Student: The target is a bacterial GNAT family N-acetyltransferase, and the site is a surface loop with its neighbouring helices. The binder is an antibody Fv.

Target: HHIIVNEIDEKIISSCVCVIIPNLTRNARSYAFIENVVTHADYRGMGYASECLNFAGEIAKKENCYKMMLLTGSKDESTLNFYKNAGYNCADKTAFIQWIK

Starting design: VH: QVQLKESGPGILQPSQTLSLTCSFSGFSNPKLFGTISWIRQPSGKGLEWLAHILSPGSEFYNPSLKSRLKISKDTSNNQVFLKITSVDTADTATYYCVQLPEDYWGQGTSVTVSS VL: DIVLTQSPGSLAVSLGQRATISCRASESLSDDGYNYLHWYQQKPGQPPKLLIYRASKRASGIPDRFSGSGSRTDFTLTINPVEADDVATYYCQQRLNLPLTFGAGTKLEIK

The two are predicted to dock like this:
Amino acid sequence: HHIIVNEIDEKIISSCVCVIIPNLTRNARSYAFIENVVTHADYRGMGYASECLNFAGEIAKKENCYKMMLLTGSKDESTLNFYKNAGYNCADKTAFIQWIK
Amino acid sequence: QVQLKESGPGILQPSQTLSLTCSFSGFSNPKLFGTISWIRQPSGKGLEWLAHILSPGSEFYNPSLKSRLKISKDTSNNQVFLKITSVDTADTATYYCVQLPEDYWGQGTSVTVSS
Amino acid sequence: DIVLTQSPGSLAVSLGQRATISCRASESLSDDGYNYLHWYQQKPGQPPKLLIYRASKRASGIPDRFSGSGSRTDFTLTINPVEADDVATYYCQQRLNLPLTFGAGTKLEIK
């Protein structure tokens, strides 16, 4: 469980969470799940979110992960294109969600 | 007081490499400048974002020019550099360095690519 | 790339009247409750100066007669009342996604 932040003058300007999920068998590699990608509104459009994702990629590599994955609630083309340009595809897996009351 | 100043060659010929320097001062911590960007403006025309570099060092480029651009920094001397290879008369413009998000602009440096 | 279309290309306004400048984006600039559209003023021989950030917020030192409005794809810069010092070219800029892009500009003149 890694919290990744970019700071300027003690102000957090971007962040994400990288969760390393171990497989239950000793021969399987771990994978990483990315959560809560956020950038301060003043710093939007400058690539700080990409920098957080790149750092999460370095952590996943050091942890010998075989994949990184994330979910977004956004349907906006700009958000989808951001993740696609960061190397995430949305065709290889299908996600299902069940809300718990 | 944050200040930025551009310097460049003034005039160069097609196919040469344009080298620009942005010298900055007045930051409380020069290593945490945020973002230094290069934006250009041909005479009488609009503004075009070229590239920027973040304090941690990540570089971002306008895709239309990416193969010709290189941005870099030397924080110990408070400078950011931009190189544009294989220049053409279309690269004639005023070049600005810009600190974001506080929006400090240099005065600009005029570059003419003459045939 | 997000394309910004400004209108009009130029306008002439009498002192004391209202000037209205439009910027339309090819994609929504809205995210997280904010609209990532900025307005700049540029006088001849000077660099651009930020007037309005995130559609409606005035930059430090900018007088109240400059205001911004709009959301998603349609944005407006209003100058009311127009003063002689407002003769300039005005640009919109989006900061939602790279590459950063600007409108083509609107030149304001005094009639």
């Amino acid at each position: 469980h890694h919290i990744i932040v970019n700071e300027i003058d003690e102000k957090i300007i971007s962040s994400c969470v990288c969760v390393i999920i171990p497989n239950l068998t000793r021969n399987a590699r771990s994978y990483a799940f990315i959560e809560n990608v956020v950038t301060h509104a003043d710093y939007r459009g400058m690539g700080y979110a990409s920098e957080c994702l790149n750092f999460a990629g370095e952590i996943a590599k050091k942890e010998n992960c075989y994949k990184m994955m994330l979910l977004t609630g956004s349907k906006d083309e700009s958000t989808l294109n951001f993740y696609k340009n960061a190397g995430y595809n949305c065709a290889d897996k299908t996600a299902f969600i069940q809300w718990i009351k | 007081q944050v200040q930025l100043k551009e310097s460049g060659p003034g005039i160069l010929q097609p196919s040469q490499t344009l080298s620009l320097t942005c010298s900055f001062s007045g930051f409380s911590n020069p290593k945490l400048f945020g973002t230094i960007s290069w934006i250009r403006q041909p005479s009488g025309k609009g503004l075009e974002w070229l590239a920027h570099i973040l304090s941690p060092g990540s570089e971002f480029y306008n895709p239309s020019l990416k193969s010709r651009l290189k941005i870099s920094k030397d924080t110990s001397n408070n400078q950011v550099f931009l190189k544009i290879t294989s220049v053409d008369t279309a690269d004639t413009a005023t070049y600005y360095c810009v600190q974001l998000p506080e929006d400090y602009w240099g005065q600009g440096t005029s570059v003419t690519v003459s045939s | 790339d997000i394309v910004l279309t400004q209108s009009p290309g130029s306008l002439a306004v009498s002192l004391g009247q209202r000037a209205t400048i439009s910027c339309r984006a090819s994609e929504s600039l809205s995210d997280d409750g904010y609209n990532y559209l900025h307005w700049y003023q540029q006088k001849p021989g000077q660099p651009p100066k930020l007037l309005i950030y995130r559609a409606s917020k005035r930059a430090s030192g900018i007088p109240d007669r400059f205001s911004g409005s709009g959301s998603r794809t349609d944005f407006t810069l209003t100058i009311n009342p127009v003063e002689a010092d407002d003769v300039a070219t005005y640009y919109c800029q989006q900061r939602l996604n790279l590459p950063l892009t600007f409108g083509a500009g609107t030149k304001l003149e005094i009639k």

Tutor: Every structure and binding outcome we discuss is computed rather than measured. Numbering is sequential along each chain. Binder residues carry VH or VL, and unlabelled residues are the target's.

Student: With VH L32→D, is the complex more or less stable?

Tutor: More stable, by prediction. In CDR-H1, leucine only grazes E7, I8 and D9. Aspartate rests against I8 and D9 and hydrogen-bonds to the D9 backbone, which may outweigh bringing like charges together. This mutant becomes the working design.

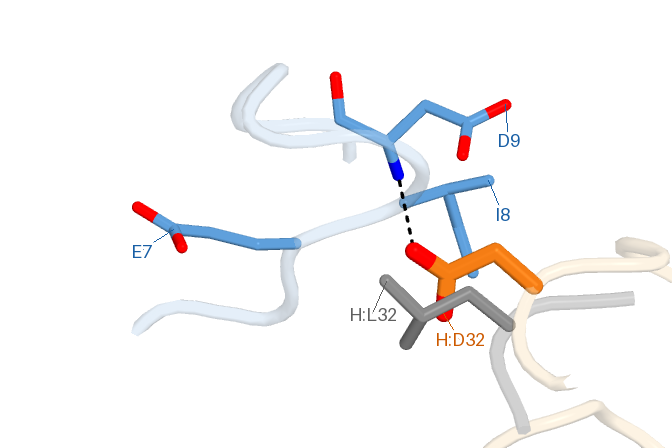
VH L32→D beside E7, I8 and D9, with the old side chain gray, the new one orange and target residues blue. Throughout, dashed lines are the polar contacts of just the one model drawn; the description keeps to bonds found in a majority of the models.

Student: Does VH P56→S/VL Y34→N/VL L96→K loosen the hold?

Tutor: No, the predicted hold is far firmer. In CDR-H2, serine hydrogen-bonds to E51, where proline merely packs. The CDR-L3 lysine keeps a backbone bond to R44 and trades leucine's S78 contact for a salt bridge with D76. Asparagine gives up most of tyrosine's contact with A41, while VL E27 gains bonds to E77 and S78. Polar partners plausibly suit the target's acids, though this mutant cannot divide the credit. All three changes carry forward.

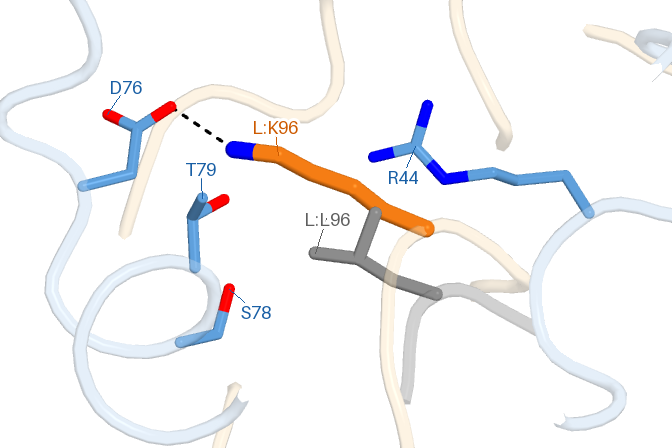
VL L96→K with R44, D76, S78 and T79.

Student: Is VL Y53→P favourable for binding?

Tutor: It is predicted to be neutral. This framework tyrosine only brushes D42, and proline makes no lasting contact, so little seems at stake. The working design stays.

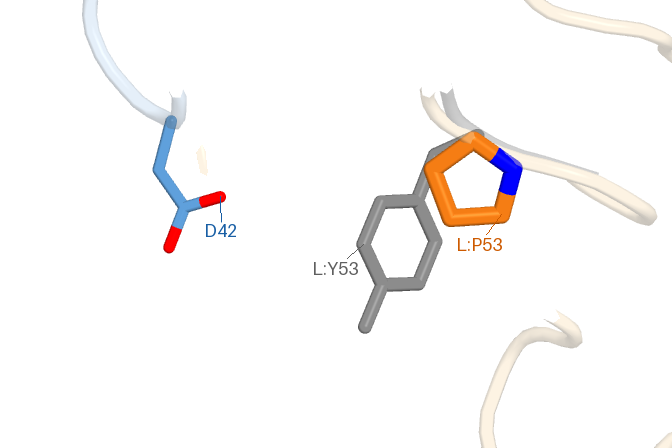
VL Y53→P near D42.

Student: Can VH L54→I/VH S56→A/VL N97→L be regarded as beneficial?

Tutor: No, it is modelled as very detrimental and is dropped. Isoleucine keeps Y48 and E51 but loses M46. Alanine cannot make serine's hydrogen bond to E51, and leucine touches S78 without asparagine's bonds to S78 and T79. Stripping polar partners probably contributes.

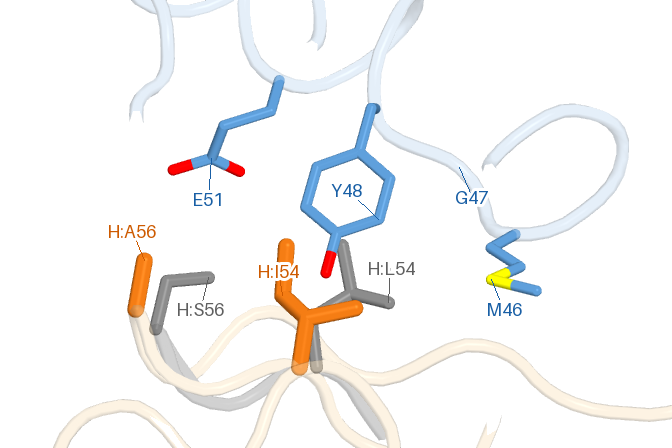
VH L54→I/VH S56→A with M46, G47, Y48 and E51.

Student: What does VH S58→T/VL N34→I/VL R95→Y do to the complex's stability?

Tutor: Computed stability falls sharply, so none is kept. Threonine preserves the E51 bond, isoleucine adds packing against A41, and tyrosine keeps the backbone bond to G45 while reaching R44. Those contacts don't explain the fall, although others vanish, including VH T35 against M46.

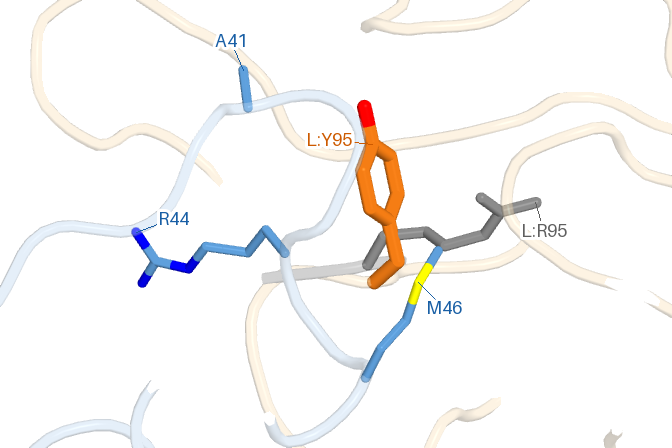
VL R95→Y with A41, R44 and M46.

Student: Does VH L54→F/VH F60→W/VL N97→S reduce the hold?

Tutor: Yes, greatly in the prediction, and the working design stands. The larger CDR-H2 side chains retain their predecessors' contacts, with phenylalanine adding G47. Serine, however, loses the bonds to S78 and T79, and VL K96 loses its backbone bond to R44. Both mutants replacing VL N97 suggest that its amide matters, but neither isolates it.

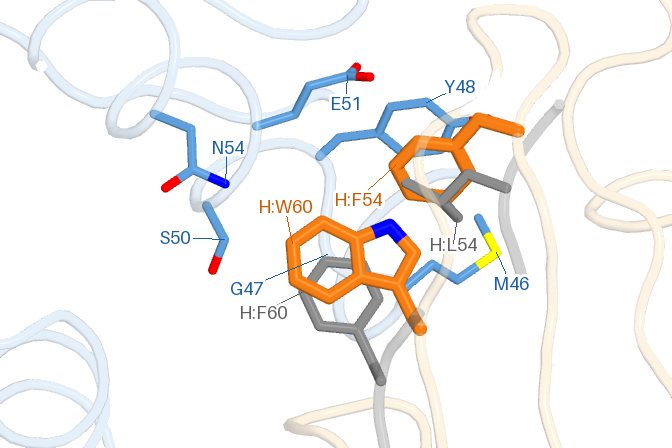
VH L54→F/VH F60→W with M46, G47, Y48, S50 and E51.

Student: Is VH P30→S a favourable change?

Tutor: Neither favourable nor harmful, as modelled. Neither residue at this CDR-H1 position steadily touches the target, and proline stays.

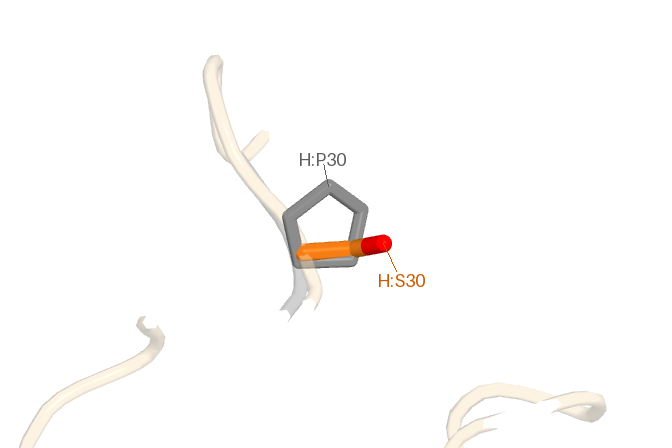
VH P30→S, with no target residue close enough to draw.

Student: Does VH N29→V benefit engagement?

Tutor: No, it is predicted to be inconsequential and isn't kept. This neighbouring position also lacks a lasting contact, whether polar or hydrophobic.

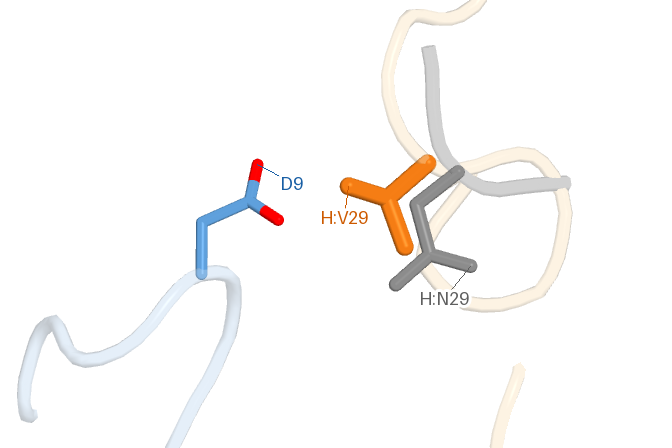
VH N29→V near D9.

Student: Would VL R54→Y make the complex more or less stable?

Tutor: Less stable, by prediction. The CDR-L2 arginine lies against A41 and forms a salt bridge with D42. Tyrosine hydrogen-bonds to both, but apparently cannot make up for the missing charge. The VL R95 backbone bond to G45 also goes. Arginine stays.

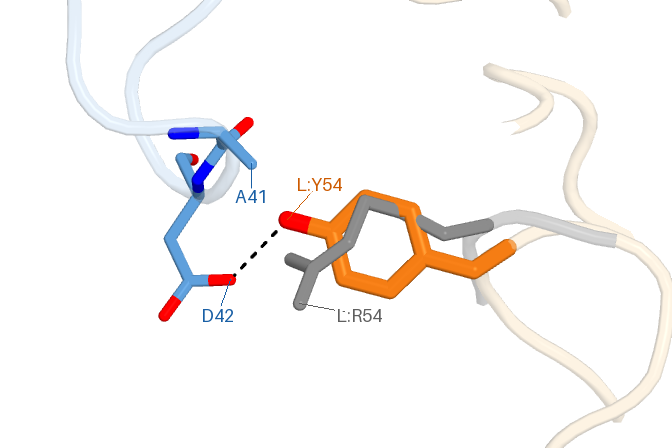
VL R54→Y with A41 and D42.

Student: Does VH E59→K/VL L37→V/VL Y53→P weaken the hold?

Tutor: No, the modelled hold is firmer, and this becomes the working design. The changes sit in CDR-H2, CDR-L1 and the framework, and none makes steady target contact before or after. Elsewhere, VL K96 gains packing against D76, but that also happens with the neutral VL Y53→P alone. The contacts leave this gain unexplained.

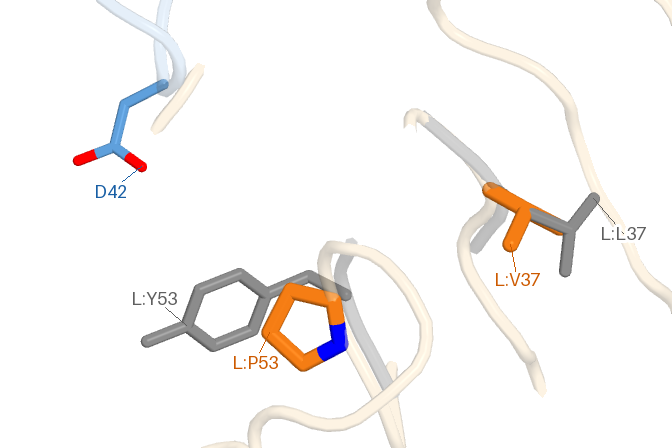
VL Y53→P/VL L37→V with D42.

Student: Is VH G34→L/VH P101→L/VL E27→M favourable?

Tutor: No, it is computed to be unfavourable and is set aside. Replacing the CDR-H1 glycine loses a backbone bond to Y48. In CDR-L1, methionine touches E77 and S78 but lacks glutamate's hydrogen bonds to S78. The CDR-H3 leucine keeps Y43 and adds M46, seemingly too little compensation.

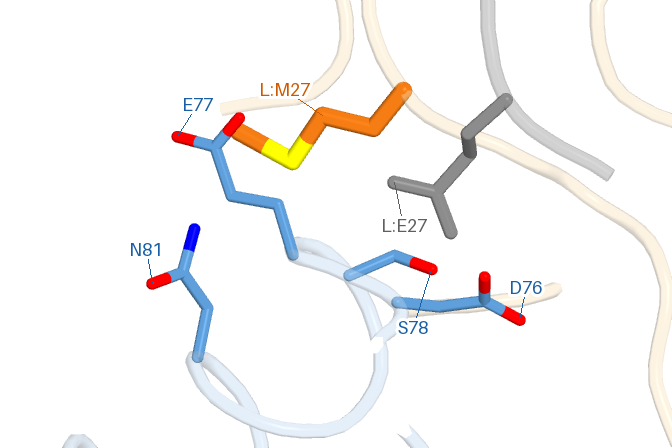
VL E27→M with D76, E77, S78 and N81.

Student: Can the reversal VL K96→L count as beneficial?

Tutor: No, the prediction is detrimental, so lysine stays. Leucine returns to S78, and both the D76 salt bridge and the backbone bond to R44 disappear. This single change shows that lysine contributes in the model, probably through charge pairing.

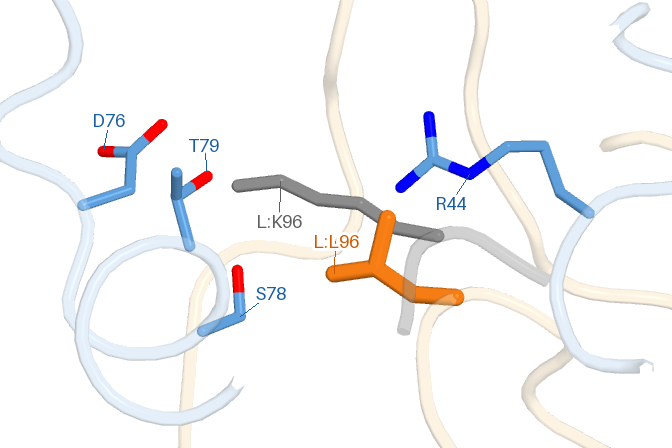
VL K96→L with R44, D76, S78 and T79.

Student: How stable is the complex with VH G34→D/VL E27→N/VL R95→Y?

Tutor: It is expected to be far less stable, and the working design remains. Aspartate loses glycine's bond to Y48, and asparagine, shorter than glutamate, loses the S78 bonds. Tyrosine again keeps the G45 bond and adds R44 contact. Any of the three could be responsible.

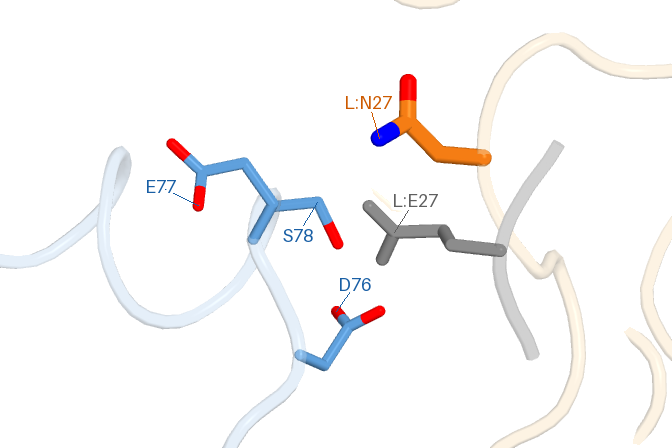
VL E27→N with D76, E77 and S78.

Student: Does VH S56→P/VH F60→Y/VL K96→L reduce the hold?

Tutor: Yes, the predicted hold is much weaker, so the mutant is dropped. The two reversals remove serine's E51 bond and lysine's D76 salt bridge. Tyrosine keeps phenylalanine's packing against G47 and S50 and adds a bond to the G47 backbone, apparently without offsetting those losses.

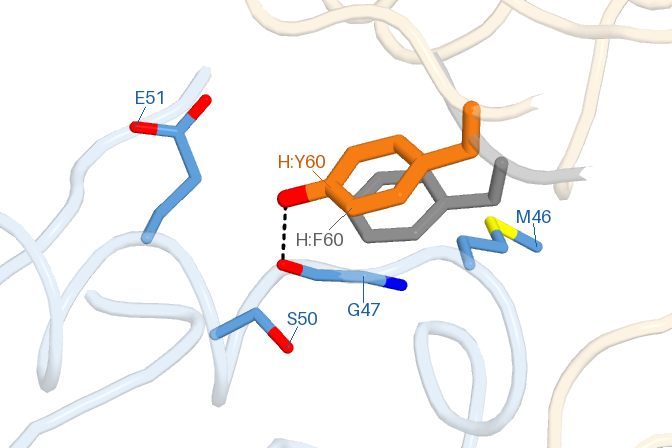
VH F60→Y with M46, G47, S50 and E51.

Student: Is VL R95→S favourable?

Tutor: No, it is unfavourable as modelled, and arginine stays. The CDR-L3 backbone bond to G45 survives, so direct contacts don't explain it. VH L54 loses its M46 contact, hinting at an indirect effect.

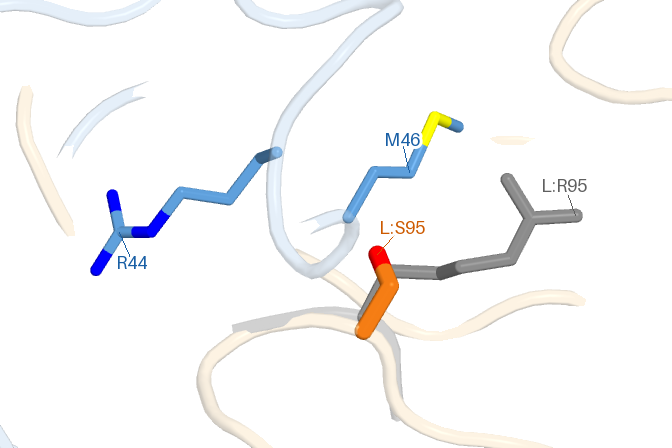
VL R95→S with R44 and M46.

Student: Which design is best overall?

Tutor: The one carrying VH L32→D/P56→S/E59→K and VL Y34→N/L37→V/Y53→P/L96→K. It is predicted to bind far better than the start, with a confidently modelled interface.

Final design: VH: QVQLKESGPGILQPSQTLSLTCSFSGFSNPKDFGTISWIRQPSGKGLEWLAHILSSGSKFYNPSLKSRLKISKDTSNNQVFLKITSVDTADTATYYCVQLPEDYWGQGTSVTVSS VL: DIVLTQSPGSLAVSLGQRATISCRASESLSDDGNNYVHWYQQKPGQPPKLLIPRASKRASGIPDRFSGSGSRTDFTLTINPVEADDVATYYCQQRKNLPLTFGAGTKLEIK

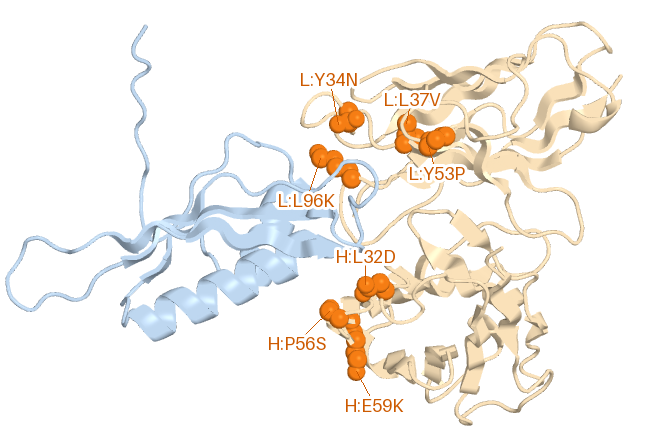
The whole final complex, with the target pale blue, the binder pale orange and side chains that differ from the start as orange spheres.

Student: So what does this target want from a binder?

Tutor: The predictions favour hydrophobic and aromatic packing along the stretch from A41 to S50, supplied by VH L54, VH F60, VH L100 and VL Y36. Around it they favour complementary charges: VL K96 for D76 and VL R54 for D42, both supported by single changes, while VL D31 pairs with R44. Aspartate is preferred to leucine at VH 32, and arginine to serine at VL 95.

With less certainty, since the evidence comes from combined changes, they favour small hydroxyl side chains at VH 56 and VH 58 for E51, glycine at VH 34 for Y48, and hydrogen bonding from VL E27 and VL N97 around S78. They argue against giving up those salt bridges or hydrogen bonds for extra bulk or hydrophobic contact.